User: What chemical problem does a nanobody face on the flagellar protein FliJ from Ralstonia pickettii?

The target sequence is: MDELLRALASLQRSVVETETGLERLRAQYKDQSRAAADAAKMRLDVNAYRQGLRWLTALQAVMQEENAKLQALLEERVEVQAAYVTQQQKLDAMDQHRDDCIADYALEQSRRASAQADQDWIMRQGQPMLGADV

The starting nanobody is: QVQLQESGGGLVQAGGSLRLSCAASGNISGILITGWYRQAPGKEREFVAGITNGGTTDYADSVKGRFTISRDNAKNTVYLQMNSLKPEDTAVYYCAVNDLRSLSIGSGFGYWGQGTQVTVSS

Modelled complex:
């Protein structure tokens, strides 16, 4: 089941989107700050100036919020990534154990077949088998 | 492109309450800030309240304590609860959103609704 991989992919997309959004917000803040300063120099409109300051304050609040969201996403990505690695390690260990069991069974069948063949050969030769004791 | 639909306006007696709604549709993924503005006949459009996606709010001094802005992210809708209404609150109320793709100097909002009339009788 690839549920963890789907979650990791979704988190990675969210991280990239949030980082890209933050970069755009920083650029927008810089541009809007410059525009507000230029407008104030050329013609002072108290209402327009106050709205510009309110807008810049809202942008700063959004940048703080998006940065907090990014940090939370990065933490979650670390957790999901660790869970994925752990799950893969468990599956690999189970596969290795199963493969070892299959190999042990095949080796035992080979040993049994070889022992039978050796016993058949000895009987055809008619020679006594020299054993440890009787 | 973003479409904004205001609703909830109407006629109410002084001291009464109304709740305005601003439903956003279309390409809404870039909306981070929503605001309410109002314009009375013969006056300039003025800020009423604003809210960010993260829930940070701001209010004009004239409405602070009487109006509450809120957001339902599941419905992509922003509400303005207006209590203790006064005749001077009579205006057309406009919803506006900031979109990262739109660059408005001075206001910061790129899309506006059609407006909804609020009339407060004495």
């Amino acid at each position: 089941m690839d549920e963890l991989l789907r979650a990791l992919a979704s988190l990675q997309r969210s991280v990239v989107e949030t980082e890209t959004g933050l970069e755009r917000l920083r650029a927008q803040y810089k541009d809007q700050s410059r525009a507000a300063a230029d407008a104030a120099k050329m013609r002072l409109d108290v209402n327009a100036y106050r709205q510009g300051l309110r807008w810049l304050t809202a942008l700063q609040a959004v940048m703080q919020e998006e940065n907090a969201k990014l940090q939370a996403l990065l933490e979650e990505r670390v957790e999901v990534q660790a869970a994925y690695v752990t799950q893969q390690q468990k599956l690999d260990a189970m596969d290795q154990h199963r493969d070892d069991c299959i190999a042990d069974y095949a080796l035992e069948q080979s040993r049994r077949a070889s022992a039978q063949a050796d016993q058949d050969w000895i009987m055809r030769q008619g020679q006594p088998m020299l054993g440890a004791d009787v | 492109q973003v479409q904004l639909q205001e609703s909830g306006g109407g006629l109410v007696q002084a001291g009464g309450s109304l709740r305005l709604s601003c439903a956003a549709s279309g390409n809404i993924s870039g909306i981070l800030i929503t605001g309410w503005y109002r314009q009375a006949p013969g006056k300039e459009r003025e800020f009423v309240a604003g809210i960010t996606n993260g829930g940070t709010t701001d209010y004009a001094d004239s409405v602070k304590g009487r109006f509450t802005i809120s957001r339902d992210n599941a419905k992509n809708t922003v509400y303005l609860q207006m209590n203790s209404l006064k005749p001077e609150d009579t205006a057309v109320y406009y919803c506006a959103v900031n979109d990262l793709r739109s660059l408005s100097i001075g206001s910061g909002f790129g899309y506006w609704g059609q407006g909804t009339q609020v009339t407060v009788s004495s």

Advisor: The site is helical, with a hydrophobic patch of target Leu25, Trp55, Ala58 and Val62 bordered by charged residues such as Arg54 and Glu65. A binder must cover the patch while satisfying its polar rim. All structures and outcomes here are computed, not measured, so real binding may differ. Numbering runs sequentially along each chain, without an antibody scheme.

User: What does L103H+S104L do in the binder's CDR3? Leu103 grazes target Gln28, and Ser104 has no steady partner.

Advisor: Predicted affinity is lower, and no reliable pose emerges. Such sparse original contacts do not explain the loss.

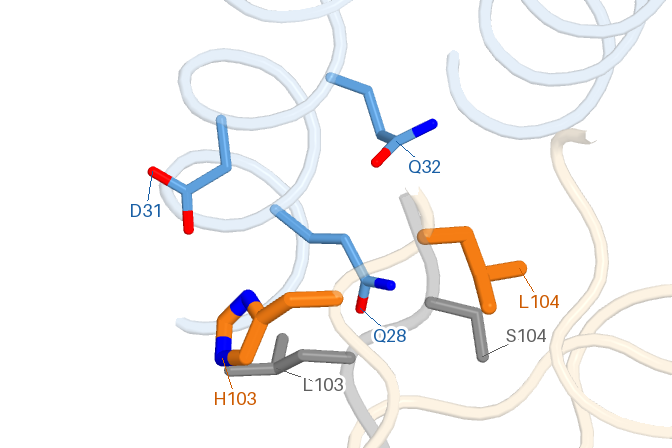
L103H+S104L near target Gln28, Asp31 and Gln32, with old side chains gray, new ones orange and target residues blue. These views use one predicted model apiece and draw its polar contacts as dashes; the description keeps to bonds found in a majority of the models.

User: And L100V+S107N, also in CDR3? Leu100 rests against target Leu25, while Ser107 makes no lasting contact.

Advisor: The pair is expected to hurt. The binder's placement becomes uncertain, and either mutation could be responsible.

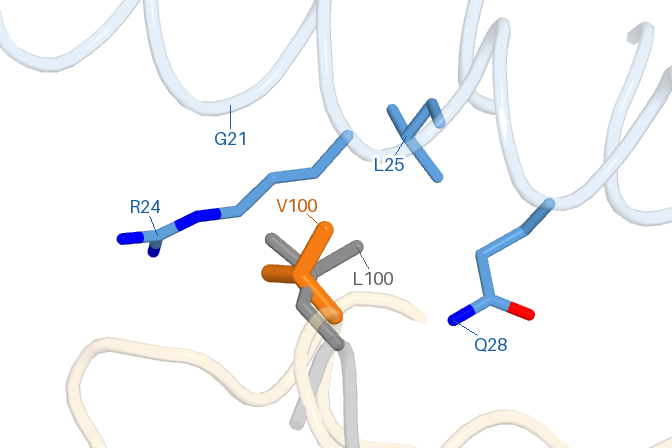
L100V near target Gly21, Arg24, Leu25 and Gln28.

User: What about T56V+N98L+I105A? In CDR2, Thr56 touches target Ala61 and hydrogen-bonds to Glu65. In CDR3, Asn98 lies against target Trp55, and Ile105 has no steady contact.

Advisor: This is predicted to impair binding, leaving no trustworthy pose. Valine lacks threonine's hydroxyl, so a lost hydrogen bond may contribute.

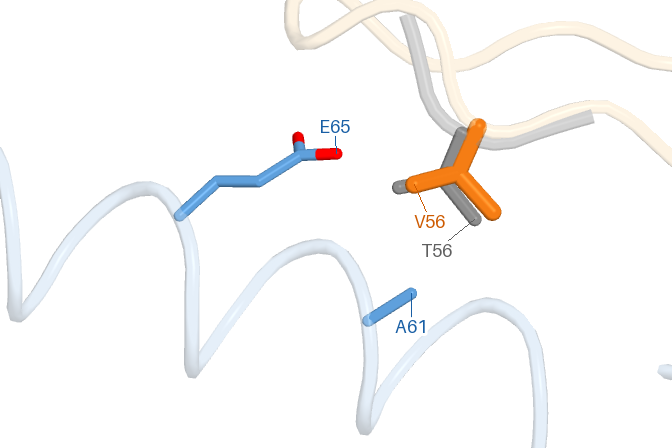
T56V near target Ala61 and Glu65.

User: How does N53S+G108M fare? Asn53 in CDR2 brushes target Glu65, and Gly108 in CDR3 brushes target Trp55.

Advisor: The modelled interface improves, making this the baseline. Ser53 lightly touches target Glu65 and Glu66, and Met108 settles against Trp55, though binder Thr52 loses its packing on Glu65. Methionine suits an aromatic face, but neither mutation is isolated.

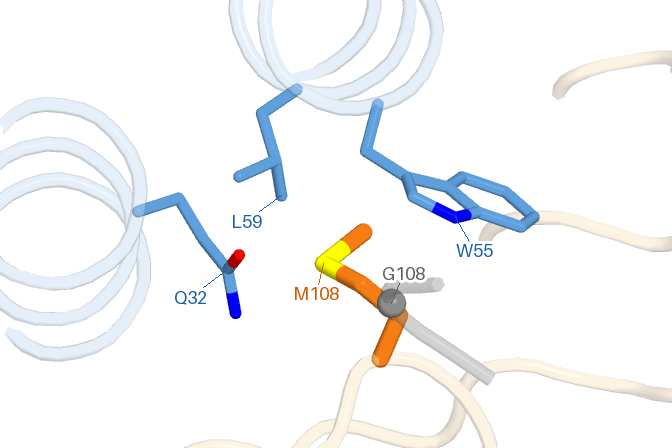
G108M near target Gln32, Trp55 and Leu59.

User: What about I33L+L100R? Ile33 in CDR1 covers target Trp55, Ala58 and Val62, and Leu100 now meets target Gly21 and Leu25.

Advisor: Predicted affinity is about the same, so the baseline stays. Leu33 keeps target Trp55 and Ala58 but loses Val62. Arg100 forms a salt bridge with target Glu66, close to the like charge of Lys69. Binder Thr52 and Leu103 gain packing on target Glu65 and Leu25, respectively. Gains and losses may cancel.

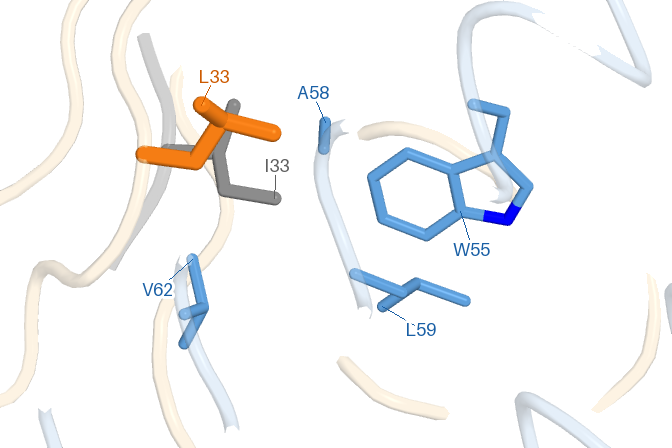
I33L near target Trp55, Ala58, Leu59 and Val62.

User: And G54F+G106N? The backbone of Gly54 in CDR2 hydrogen-bonds to target Glu65, while Gly106 in CDR3 skims target Gln32.

Advisor: The modelled interface deteriorates sharply, with no dependable pose. Either glycine may allow a tight approach or turn that larger residues cannot.

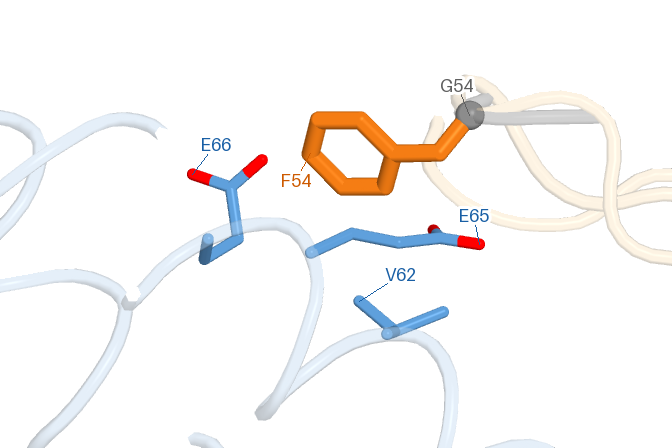
G54F overlaid on the earlier pose, near target Val62, Glu65 and Glu66.

User: What follows from Y59I+L100G+L103R? Tyr59 in CDR2 makes a backbone hydrogen bond to target Arg54. Leu100 contacts target Gly21 and Leu25, and Leu103 leans on target Gln28.

Advisor: Predicted binding is essentially unchanged, and the baseline holds. Ile59 and Arg103 have no steady partners, and Gly100 only grazes target Gln28. The original contacts appear dispensable in this background.

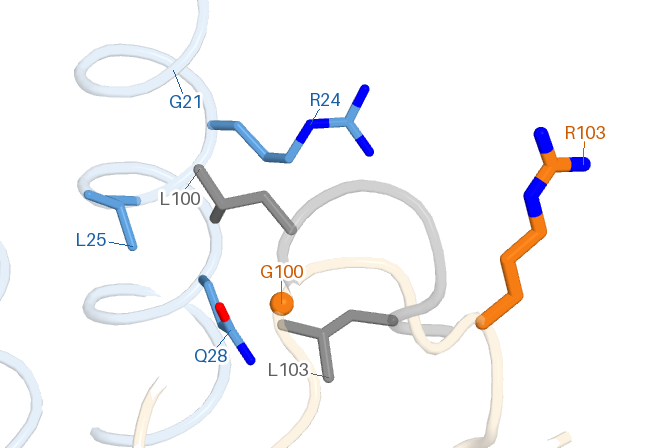
L100G+L103R near target Gly21, Arg24, Leu25 and Gln28.

User: What about T52S+L100D? Thr52 in CDR2 touches target Val62 and hydrogen-bonds to Glu65, while Leu100 sits against target Gly21 and Leu25.

Advisor: Predicted affinity is much lower, and the pose is unresolved. Serine lacks the methyl group that may meet target Val62, and aspartate could be repelled by target Glu66.

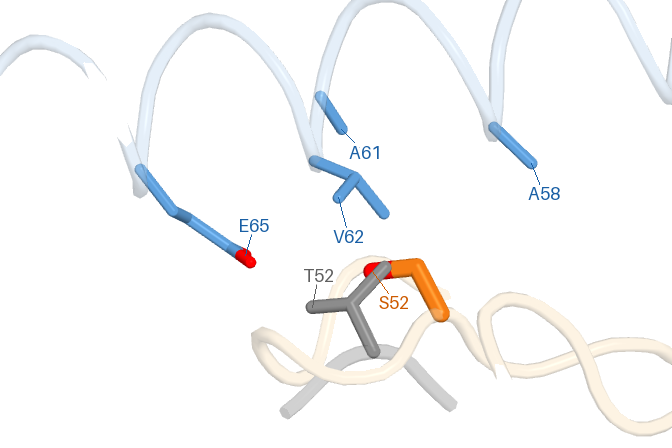
T52S near target Ala58, Ala61, Val62 and Glu65.

User: And T52S+G54L+G106E? Thr52 and Gly54 both bond to target Glu65, and Gly106 lightly touches target Gln32.

Advisor: These are expected to hurt badly, and no convincing pose forms. Replacing both glycines again accompanies a large loss, perhaps through crowding, but T52S also recurs.

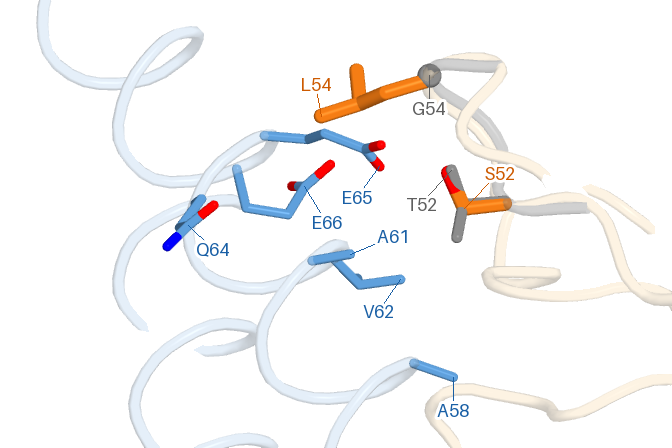
T52S+G54L overlaid on the earlier pose, near target Ala58, Ala61, Val62, Gln64, Glu65 and Glu66.

User: What does R101N+S107G+M108G do in CDR3? Arg101 grazes target Arg24, Ser107 brushes target Gln28 and Gln32, and Met108 lies on target Trp55.

Advisor: It is expected to help and becomes the baseline. Asn101 hydrogen-bonds to target Arg24, Gly107 skims target Gln32 and Trp55, and Gly108 has no steady contact. Binder Leu100 gains packing on target Arg24, and the Ser104 backbone bonds to target Gln32. Relieving repulsion between arginines may help, as may a suppler loop. The methionine is evidently not essential.

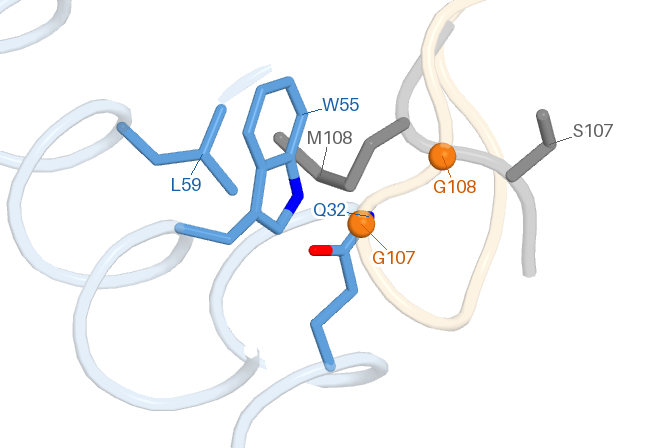
S107G+M108G near target Gln32, Trp55 and Leu59.

User: What about I33L+L100R on this baseline? Ile33 still covers target Trp55, Ala58 and Val62. Leu100 touches target Arg24 and Leu25, with a backbone bond to Arg24.

Advisor: This time predicted affinity is higher, and both mutations are carried forward. Leu33 retains target Trp55 and Ala58, while Arg100 meets target Gly21 and pairs with Glu66, still near Lys69. Binder Leu32, Thr52 and Leu103 gain packing on target Glu66, Glu65 and Leu25, respectively. Binder Asn98 loses its packing on target Trp55, and Ser104 its bond to target Gln32. The altered CDR3 may accommodate arginine better now that its neighbour is uncharged.

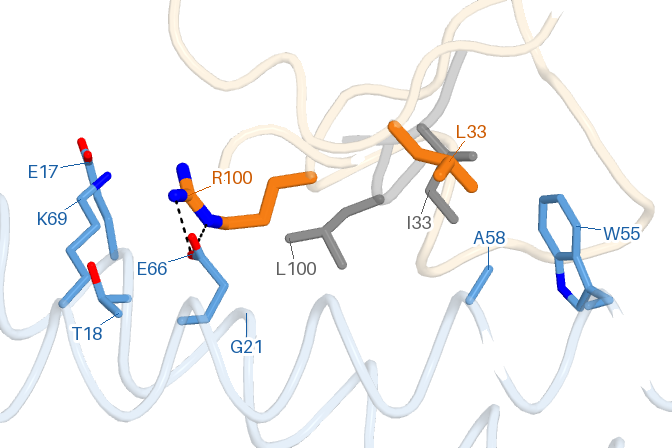
I33L+L100R near target Glu17, Thr18, Gly21, Trp55, Ala58, Glu66 and Lys69.

User: And Y59F+N98D+S104D? Tyr59 bonds through its backbone to target Arg54, and Asn98 grazes target Trp55. Ser104 now lies against target Arg24, with a backbone bond to Gln28.

Advisor: The variant is predicted to impair binding severely and has no reliable pose. Position 59 tolerated isoleucine earlier, so suspicion falls on the aspartates, whose charges would be costly to bury.

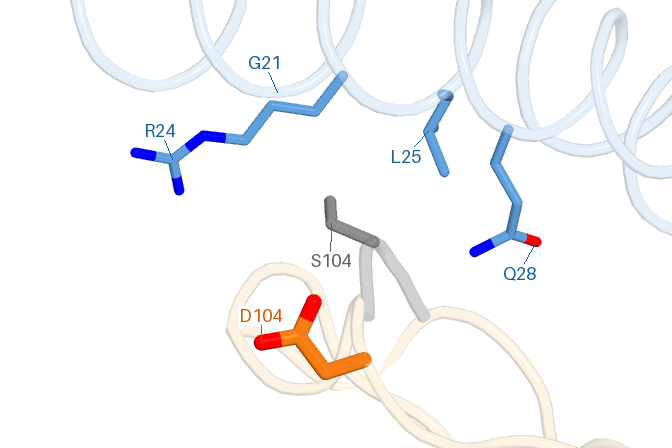
S104D overlaid on the earlier pose, near target Gly21, Arg24, Leu25 and Gln28.

User: How about S29F+S104T? Ser29 in CDR1 has no steady partner, while Ser104 engages target Arg24 and Gln28.

Advisor: The modelled interface deteriorates. Phe29 finds no partner either, and Thr104 only brushes target Gln28, losing the backbone bond and the Arg24 contact. Its extra methyl may not fit.

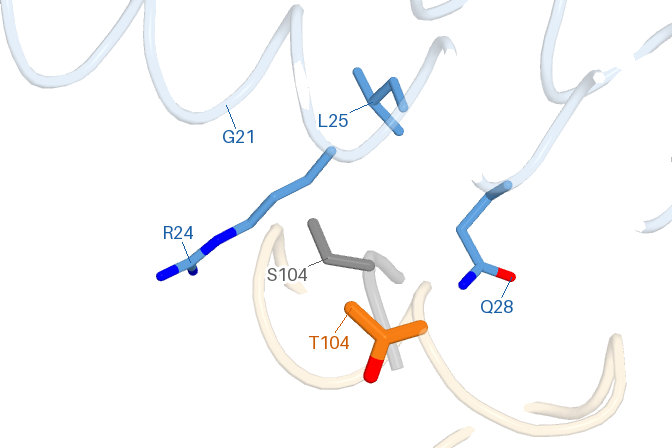
S104T near target Gly21, Arg24, Leu25 and Gln28.

User: What of L33F+S104I? Leu33 covers target Trp55 and Ala58, and Ser104 meets target Arg24 and Gln28.

Advisor: Predicted affinity falls steeply, and the placement is uncertain. Either enlargement could cause crowding, and every larger residue tried at 104 has accompanied a loss.

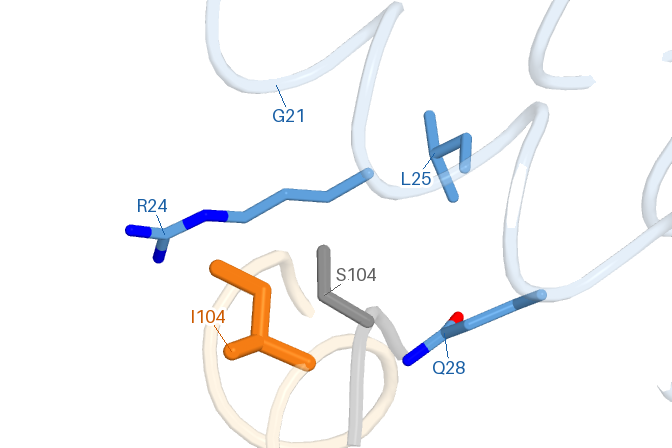
S104I near target Gly21, Arg24, Leu25 and Gln28.

User: And T56I+N98R+L103Y? Thr56 touches target Ala61 and bonds to Glu65, and Asn98 skims target Trp55. Leu103 now nestles among target Leu25, Trp55, Leu59 and Val62.

Advisor: The combination is expected to hurt greatly, with no credible pose. Isoleucine lacks the hydroxyl, while arginine and tyrosine may overcrowd the hydrophobic patch.

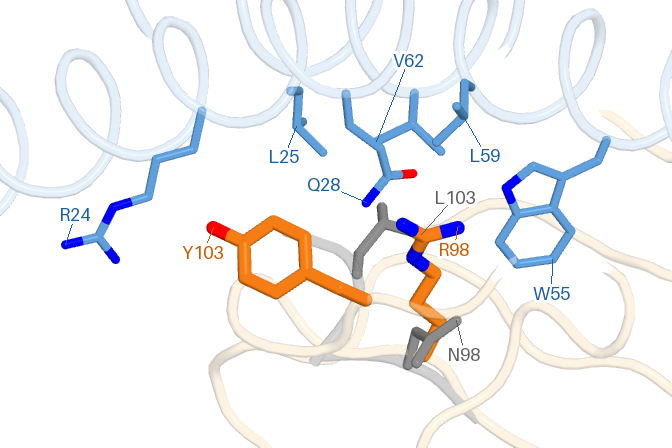
N98R+L103Y overlaid on the earlier pose, near target Arg24, Leu25, Gln28, Trp55, Leu59 and Val62.

User: What about D58E+Y59H in CDR2? Asp58 lies against target Arg54 in a salt bridge, and the Tyr59 backbone bonds to that same arginine.

Advisor: The modelled interface deteriorates markedly, leaving the pose undefined. Glutamate keeps the charge, so reach may matter, though histidine could also contribute.

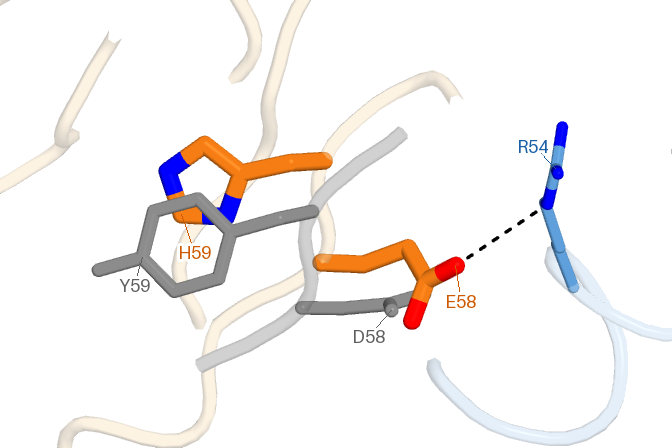
D58E+Y59H near target Arg54.

User: And D58G+F109L? Asp58 pairs with target Arg54, and Phe109 in CDR3 rests on target Trp55.

Advisor: Predicted affinity is far lower, and the binder adopts a different pose. Gly58 merely brushes target Trp55, and Leu109 grazes target Leu25. Losing both the salt bridge and an aromatic contact plausibly unseats it.

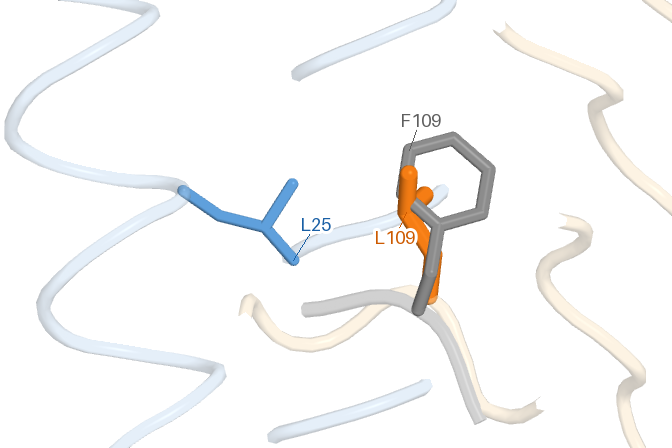
F109L near target Leu25, with the old binder overlaid on the new pose.

User: Which design comes out best, and what does this target want?

Advisor: The best carries I33L+N53S+L100R+R101N+S107G. It is predicted to bind far better than the start, though confidence in its interface is only moderate.

Its sequence is: QVQLQESGGGLVQAGGSLRLSCAASGNISGILLTGWYRQAPGKEREFVAGITSGGTTDYADSVKGRFTISRDNAKNTVYLQMNSLKPEDTAVYYCAVNDRNSLSIGGGFGYWGQGTQVTVSS

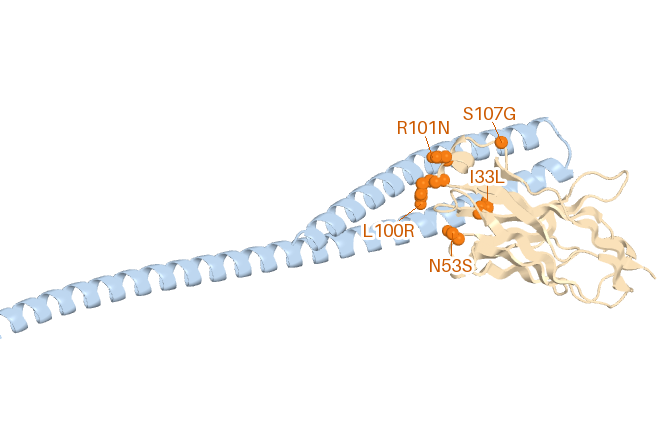
The final complex, with the target pale blue, the binder pale orange and side chains that differ from the start as orange spheres.

The predictions favor hydrophobic cover for the patch around target Trp55 and Val62, supplied by binder Leu32, Leu33, Leu103 and Phe109. At the rim, they favor binder Thr52, Gly54 and Thr56 hydrogen-bonding to target Glu65, and a short acid, binder Asp58, pairing with target Arg54 alongside framework Phe47. Near target Arg24, they favor a neutral polar residue at binder position 101 and a small serine at 104. With that CDR3, binder Arg100 is favored opposite target Glu66.

They disfavor bulk at binder positions 54, 104 and 106, acids at 98 and 100, and loss of the Thr56 hydroxyl or the Asp58 salt bridge. Because every variant combines mutations, each single-position preference remains an inference.